The target is the 5-amino-6-(5-phospho-D-ribitylamino)uracil phosphatase YigB from Halodesulfovibrio.

Target sequence: MFDRALLFDWGGTLMQTMPVYLGEERGWSKEPAVDGAVEAVKHASKSWRVALATNASESSDDAMLAAFKPLGISDCFSSVYSFGRAGRPKPWAEFWRYALKDLQLPAERVVMIGDSYMDDIWGATEVGMNGIWFNLHSDERKEKARMRTIHSYAELDDALASLGF

Starting minibinder sequence: MKKLTKLELLPEVIDENTPDFTPEDLLAFMSTFEPDDADKIEAMTDDEVRAFVVAKINKFVDEHLNQ

A model of the two together, with the target as the first chain:
Amino acid sequence: MFDRALLFDWGGTLMQTMPVYLGEERGWSKEPAVDGAVEAVKHASKSWRVALATNASESSDDAMLAAFKPLGISDCFSSVYSFGRAGRPKPWAEFWRYALKDLQLPAERVVMIGDSYMDDIWGATEVGMNGIWFNLHSDERKEKARMRTIHSYAELDDALASLGF
Amino acid sequence: MKKLTKLELLPEVIDENTPDFTPEDLLAFMSTFEPDDADKIEAMTDDEVRAFVVAKINKFVDEHLNQ
Repeated sequence: MFDRALLFDWGGTLMQTMPVYLGEERGWSKEPAVDGAVEAVKHASKSWRVALATNASESSDDAMLAAFKPLGISDCFSSVYSFGRAGRPKPWAEFWRYALKDLQLPAERVVMIGDSYMDDIWGATEVGMNGIWFNLHSDERKEKARMRTIHSYAELDDALASLGF
Repeated sequence: MKKLTKLELLPEVIDENTPDFTPEDLLAFMSTFEPDDADKIEAMTDDEVRAFVVAKINKFVDEHLNQ
């Protein structure tokens, strides 16, 4: 089991738009992947525990991971952390504490990647995790001791290296 | 007044002022925050954070729930 974890948000981070759950028969609406996301998840899963960290709460963990089967990355996720499971959404500390408790890793060994600075990055870094703000909408970069910004997945490995991974 | 980080304070103010929000209401409200709001909040006093958040909640309620 890897001693470091990489947590991905869903909509705006892995899929271009958050899919809609259409029920048990139809499953999730099909949404295109963000450029480089499939490769990033596959690559990360070779040396990281990879997890989904989402404010979605409409489905079971397995049903949420099924949304990634058409992309071929469903099996890359070792766990799902969701609003429904944590009892509170991001950026509530309860969400992050739930994830950290399940991971059984120190916060500094965990990295959250997401497109929402407020929901994904600010909260994660305040509880001692590392954050990578995935910013597709401007050239803004936020950099702090445990925080980096990337504008594409081509930058991810360098960002992780600069955080000491 | 209890010493809280801004991350601890923000959710507490939201919880105190939104007892009737559904999960969907809460997520829709949180979507109104922008990246610059975090920097603004970090620069505020705790009292300014409370006032900012309450004003934001009142605006959200007026625009989305009391229509």

All structures and binding outcomes described here were predicted by computation, not measured.

## Step 1: position 42

Replacing E with Y at binder position 42 was predicted to impair binding, so the starting design remained the baseline. E42 had rested against the target's W122 and hydrogen-bonded to it, despite lying near the similarly charged target residue E126. The variant could not be placed reliably, but losing that bond or adding a bulky ring may have outweighed any relief from repulsion.

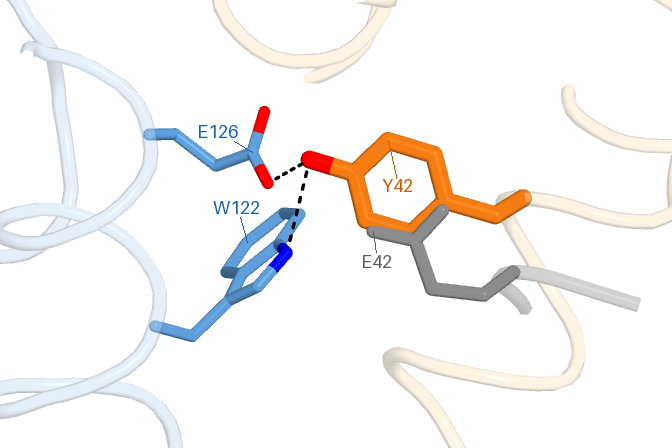
E to Y at position 42, with the old side chain in gray, the new one in orange and target residues W122 and E126 in blue. Each close-up shows one of several predicted models, with close polar atoms joined by dashes; the text counts only contacts that most of the models share.

## Step 2: position 41

With I to K at position 41, computed binding went down sharply, and the replacement was dropped. The isoleucine had lain against the target's W122. No dependable model of the new complex emerged, although a charged lysine is plausibly a poor substitute for a branched hydrocarbon beside a tryptophan ring.

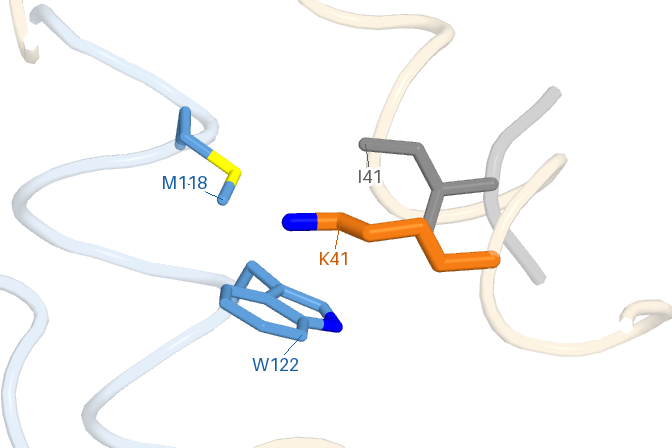
I to K at position 41, with target residues M118 and W122.

## Step 3: positions 7, 39 and 42

The combination of L to R at position 7, D to L at position 39 and E to D at position 42 scored below the baseline and was set aside. L7 had touched the target's W122, G123 and E126, D39 had formed a salt bridge with target K142, and E42 had hydrogen-bonded to target W122. Any of these interactions could have suffered, but the variant's placement was too uncertain to tell.

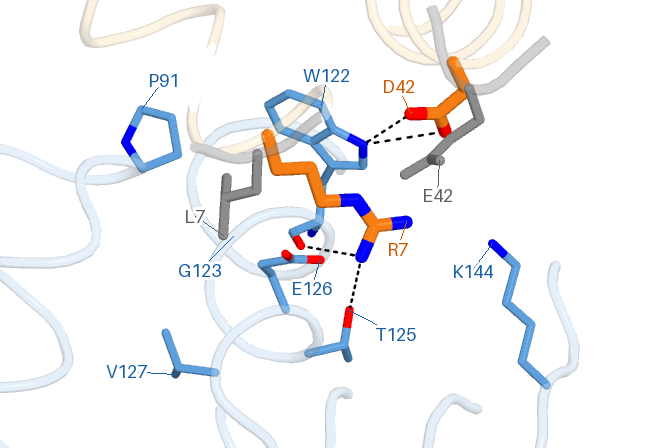
L to R at position 7 and E to D at position 42, with target residues including W122, G123 and E126.

## Step 4: positions 14 and 27

Together, I to L at position 14 and L to R at position 27 were expected to reduce affinity, and neither was kept. I14 had met the target's W92, while L27 had nestled against its N55, F83 and P89. The new contacts were unresolved. Putting a charge into a largely nonpolar patch seemed the likelier problem, though leucine also differs in shape from isoleucine.

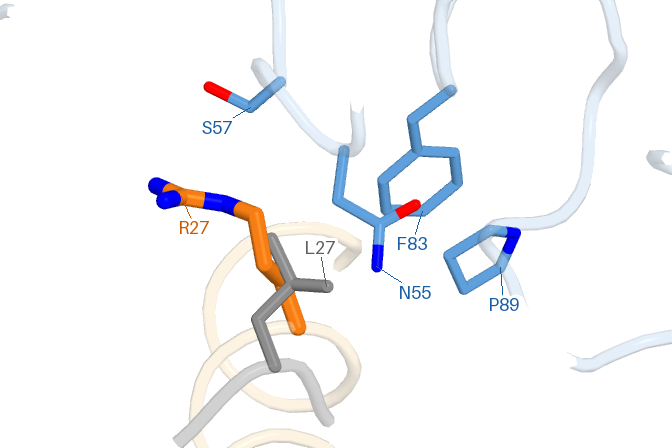
L to R at position 27, with target residues N55, S57, F83 and P89.

## Step 5: positions 23, 38 and 39

Predicted binding was reduced by P to L at position 23, A to F at position 38 and D to Y at position 39, so the baseline stood. P23 had touched target F83, A38 had sat against target Y117 and W122, and D39 had paired with target K142. Every replacement added bulk. Crowding and the loss of a salt bridge were reasonable suspects, but there was no trustworthy structure in which to check them.

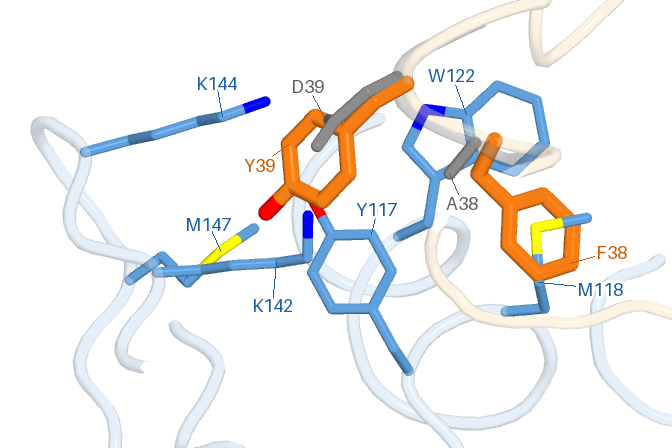
A to F at position 38 and D to Y at position 39, overlaid on the earlier design's pose, with target residues including Y117, W122 and K142.

## Step 6: positions 7, 36 and 37

A variant carrying L to D at position 7, D to H at position 36 and D to E at position 37 scored far below the baseline and was discarded. D36 had been near the target's acidic E140, and D37 had only grazed its M118. Although the new arrangement was uncertain, position 7 offered a possible explanation: aspartate would remove nonpolar contact with target W122 and bring a negative charge toward target E126.

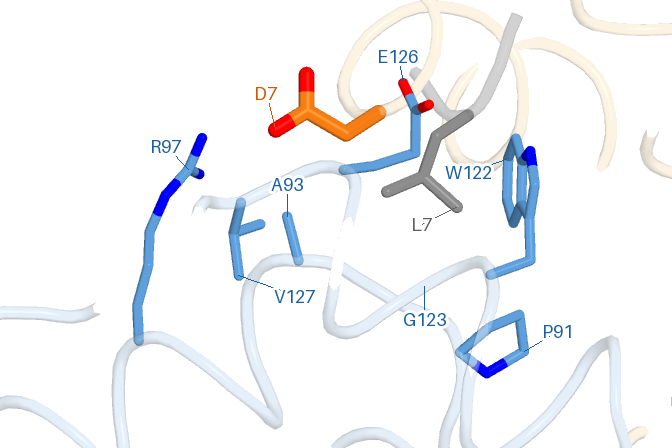
L to D at position 7, with target residues including W122, G123 and E126.

## Step 7: positions 11, 24 and 26

P to A at position 11, E to D at position 24 and L to K at position 26 were jointly predicted to improve binding, and all entered the baseline. A11 kept the proline's contact with target W92. Position 24 had no stable partner before or after, and K26 gave up the leucine's contacts with target P89 and W92.

Elsewhere, the binder's L7 and L10 reached target W92 and its D36 gained a salt bridge to target K142, while L7 left target G123. The benefit may have come from this resettling, but no single replacement could be credited.

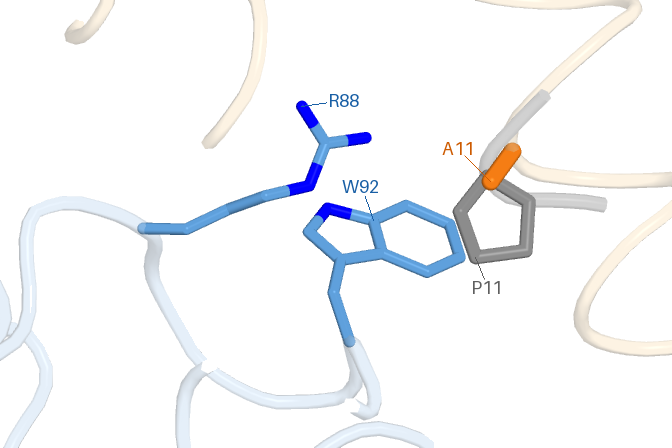
P to A at position 11, with target residues R88 and W92.

## Step 8: positions 7 and 35

Computed binding went down steeply with L to F at position 7 and P to K at position 35, and both were rejected. In the baseline, L7 had touched the target's P91, W92, W122 and E126, and P35 had leaned on its Y117 and W133. The variant had no convincing placement. Exchanging a compact, rigid proline for a flexible, charged lysine beside aromatic rings may have contributed.

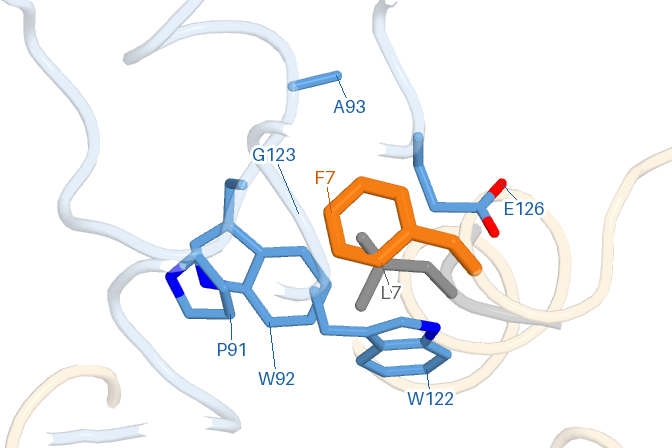
L to F at position 7, with target residues including P91, W92, W122 and E126.

## Step 9: position 23

P to A at position 23 left predicted binding essentially unchanged and was not adopted. Alanine touched the target's F83 just as proline had, although the binder's L7 lost contact with target P91. A small nonpolar side chain apparently sufficed here, even without the proline ring.

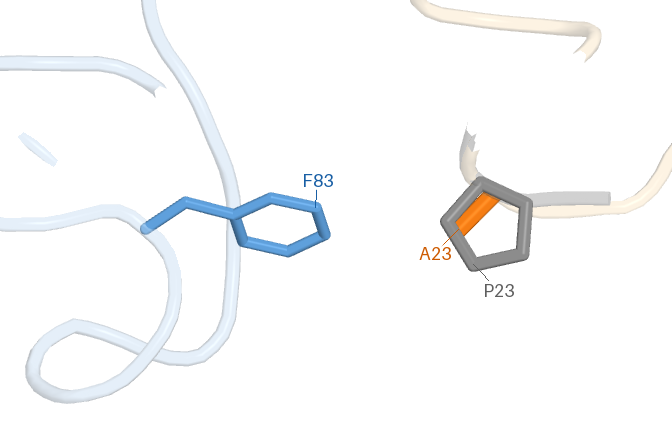
P to A at position 23, with target residue F83.

## Step 10: positions 10 and 27

Pairing L to I at position 10 with L to R at position 27 was expected to reduce affinity greatly, so the baseline was retained. L10 had contacted the target's W92 and W122, and L27 its N55, F83 and P89. The new complex could not be modelled with confidence. R27 had also featured in the decline at step 4, which strengthened the suspicion against it, but it was not tested alone.

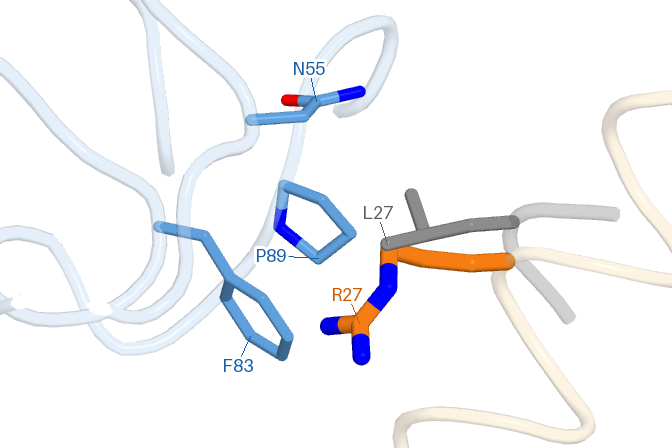
L to R at position 27, with target residues N55, F83 and P89.

## Step 11: position 11

A to L at position 11 was expected to enhance affinity greatly, and this variant became the baseline. Alanine had reached only W92 on the target, whereas leucine covered both P91 and W92. The longer side chain probably buried more of this nonpolar loop surface.

The effects also spread. The binder's T5 gained a hydrogen bond to target E126 and its D15 regained one to target W92, while L7 withdrew from target P91 and W92, and L10 from W92.

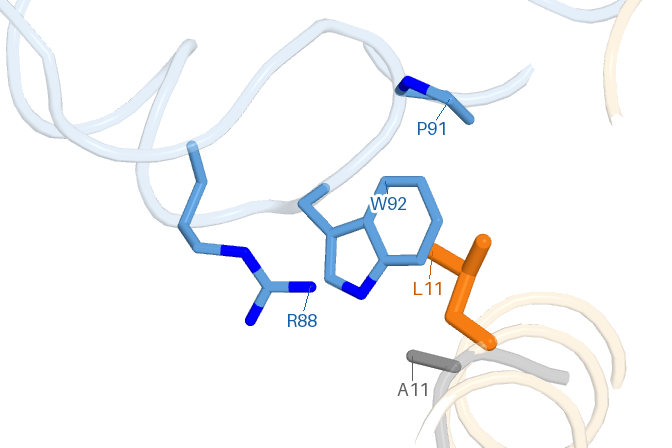
A to L at position 11, with target residues R88, P91 and W92.

## Step 12: positions 7, 11 and 26

L to A at position 7, L to A at position 11 and K to F at position 26 were predicted to impair binding severely and were not carried forward. A7 still touched the target's W122 and E126, adding a backbone hydrogen bond to the latter. However, A11 no longer reached target P91, and binder D15 lost its hydrogen bond to target W92.

F26 met target P89 and W92, and binder E8 gained a salt bridge to target R97. These contacts perhaps could not make up for trimming both leucines at once.

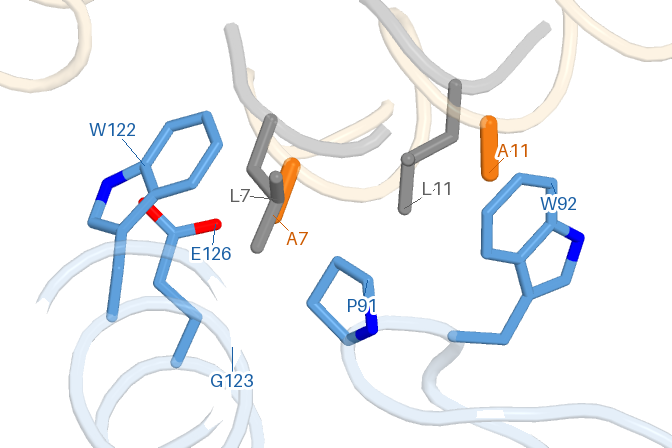
L to A at positions 7 and 11, with target residues including P91, W92, W122 and E126.

## Step 13: positions 15, 27 and 36

Predicted binding was much reduced after D to Q at position 15, L to F at position 27 and D to N at position 36, and the baseline stayed. D15 had formed a salt bridge with target R88 and a hydrogen bond with target W92, but Q15 merely brushed them. F27 lost the leucine's hold on target N55, F83 and P89. N36 made a hydrogen bond to target K142 in place of a salt bridge.

The binder's I14 and P23 also parted from target W92 and F83, respectively, suggesting that this side of the interface had loosened.

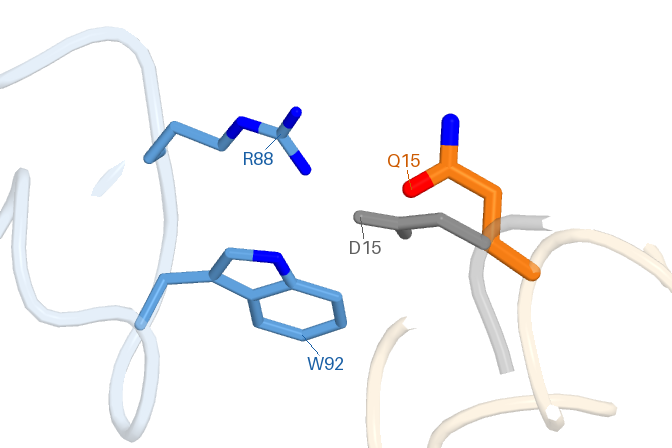
D to Q at position 15, with target residues R88 and W92.

## Step 14: position 11

On its own, L to F at position 11 scored far below the baseline, so leucine was kept. L11 had fitted against the target's P91 and W92. With no reliable model of the variant, the cause could only be inferred: a broad, rigid ring may not fit where leucine does, even though both are hydrophobic.

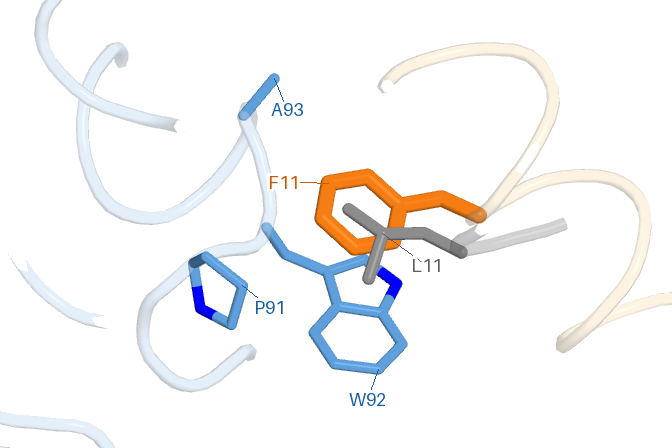
L to F at position 11, with target residues P91, W92 and A93.

## Step 15: positions 7 and 26

With L to F at position 7 and K to L at position 26, computed binding held about level, and the baseline did not change. F7 kept the contacts with target W122 and E126 and added P91 and G123. L26 touched target W92, as K26 had in the baseline, without placing a positive charge near target R88.

Meanwhile, the binder's E8 and D39 came near the like charges of target E126 and E140, respectively, possibly offsetting any gain. Phenylalanine was thus tolerated at position 7 in this setting, which cast more suspicion on K35 in step 8.

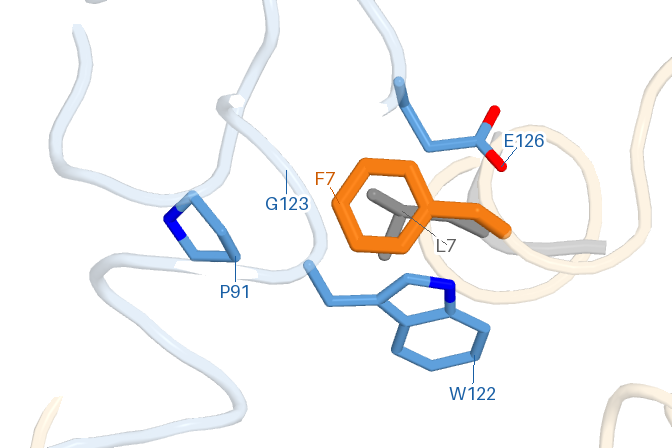
L to F at position 7, with target residues P91, W122, G123 and E126.

## Step 16: positions 33, 38 and 39

F to I at position 33, A to D at position 38 and D to I at position 39 sent computed binding far down and were abandoned. F33 had rested on target M118, A38 had adjoined target Y117 and W122, and D39 had formed salt bridges with target K142 and K144. The variant's contacts could not be established. It plausibly suffered from gaining a charge beside aromatic rings while losing one beside lysines.

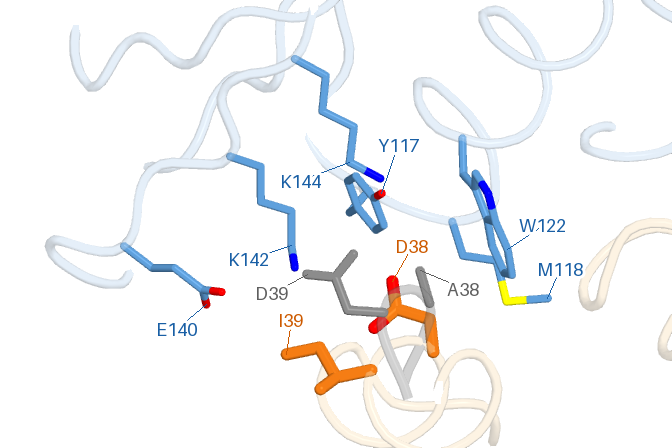
A to D at position 38 and D to I at position 39, with target residues including Y117, W122, K142 and K144.

## Step 17: positions 10 and 26

Predicted binding was improved by L to Y at position 10 with K to L at position 26, and both joined the baseline. L10 had touched only W122 on the target, whereas the tyrosine reached M118 too. The binder's D37 also settled against target M118. L26 maintained contact with target W92 and removed the like charge near target R88.

Because L26 had brought no net gain in step 15, the tyrosine's wider coverage was an appealing explanation, but neither step isolated a replacement.

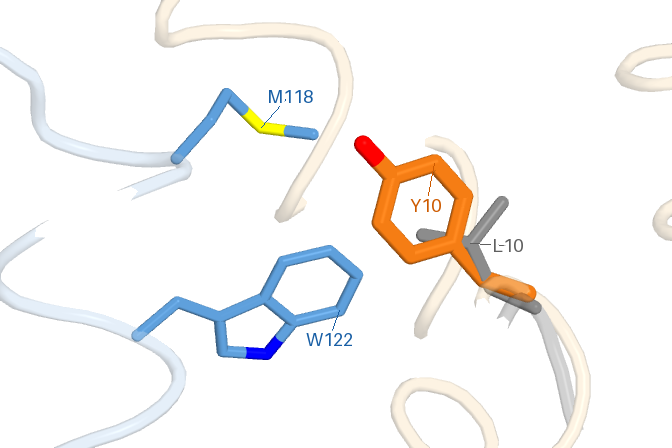
L to Y at position 10, with target residues M118 and W122.

## Step 18: positions 33 and 39

F to W at position 33 and D to N at position 39 were predicted to impair binding and were left out. W33 touched target M118 as phenylalanine had. Neutral N39 offered only a hydrogen bond to target K142, where aspartate had formed salt bridges with K142 and K144.

The binder's D36 also lost its salt bridge to target K142 and its proximity to target E140, and binder D37 left target M118. Weaker charge pairing was a likely cause, though the larger ring could have contributed.

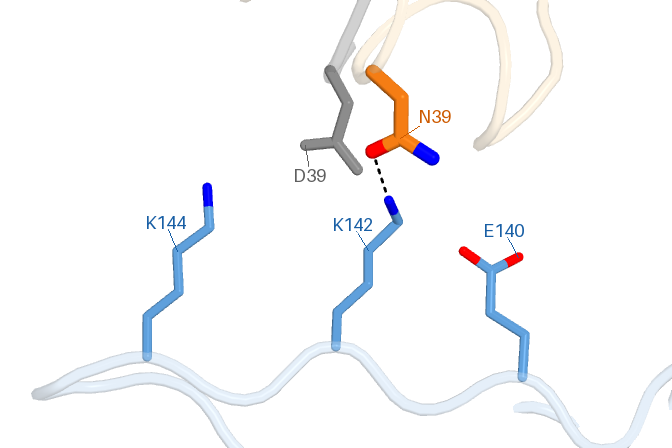
D to N at position 39, with target residues E140, K142 and K144.

## Step 19: positions 11 and 22

After L to A at position 11 and T to S at position 22, predicted binding was about unchanged, and neither was adopted. A11 retained target W92 but lost target P91, while position 22 had no lasting target contact in either form. Binder L26 shifted from target W92 to P89, binder M30 shifted from target P91 to P89, and binder L27 lost P89.

The contacts did not explain why alanine cost so little here, given step 11. The value of leucine may have depended on its neighbours.

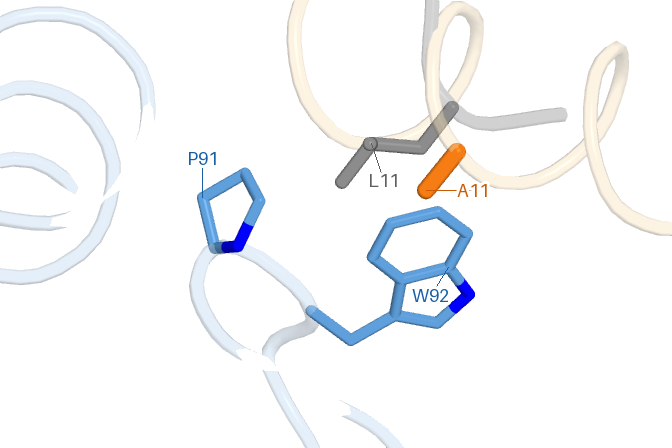
L to A at position 11, with target residues P91 and W92.

## The final design and what the target favors

The best design overall was the baseline from step 17, whose predicted binding was far better than that of the start. It carried L to Y at position 10, P to L at position 11 and E to D at position 24, with position 26 back at its original leucine.

Final sequence: MKKLTKLELYLEVIDENTPDFTPDDLLAFMSTFEPDDADKIEAMTDDEVRAFVVAKINKFVDEHLNQ

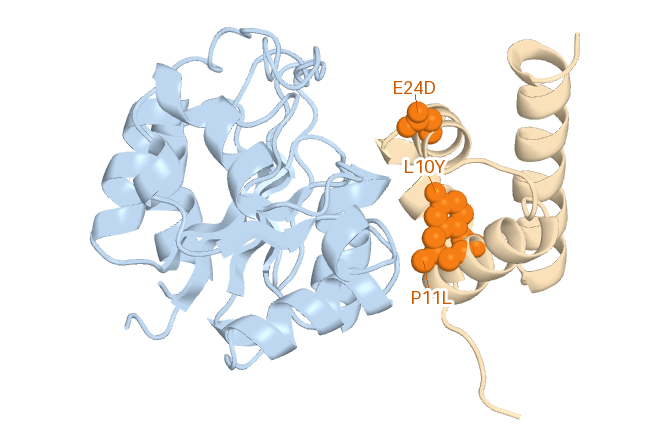
The whole final complex, with the target in pale blue, the binder in pale orange and side chains that differ from the start as orange spheres.

The predictions favored nonpolar coverage around the target's W92 and W122. The binder's L11, I14, L26 and M30 surrounded W92, while its P23 and L27 covered nearby target F83. Leucine was the most dependable choice at position 11, although alanine matched it in one setting, and either proline or alanine served at position 23. Target W122 was met by the binder's L7, Y10, A38 and I41, suggesting a sizeable hydrophobic residue at 7, tyrosine at 10, a small residue at 38 and a branched nonpolar one at 41. The binder's F33 and P35 extended the coverage to target M118 and W133.

Around these patches, the predictions favored keeping acidic binder residues that had partners: D15 with target R88 and W92, D36 with target K142, D39 with target K142 and K144, and E42 with target W122.

The clearest things to avoid, each tested alone, were phenylalanine at 11, lysine at 41 and tyrosine at 42. Combined replacements argued more tentatively against charges at 7, 27, 35 and 38, aromatic bulk at 27 and 38, shrinking 7 and 11 together, and removing the negative charge at 15 or 39.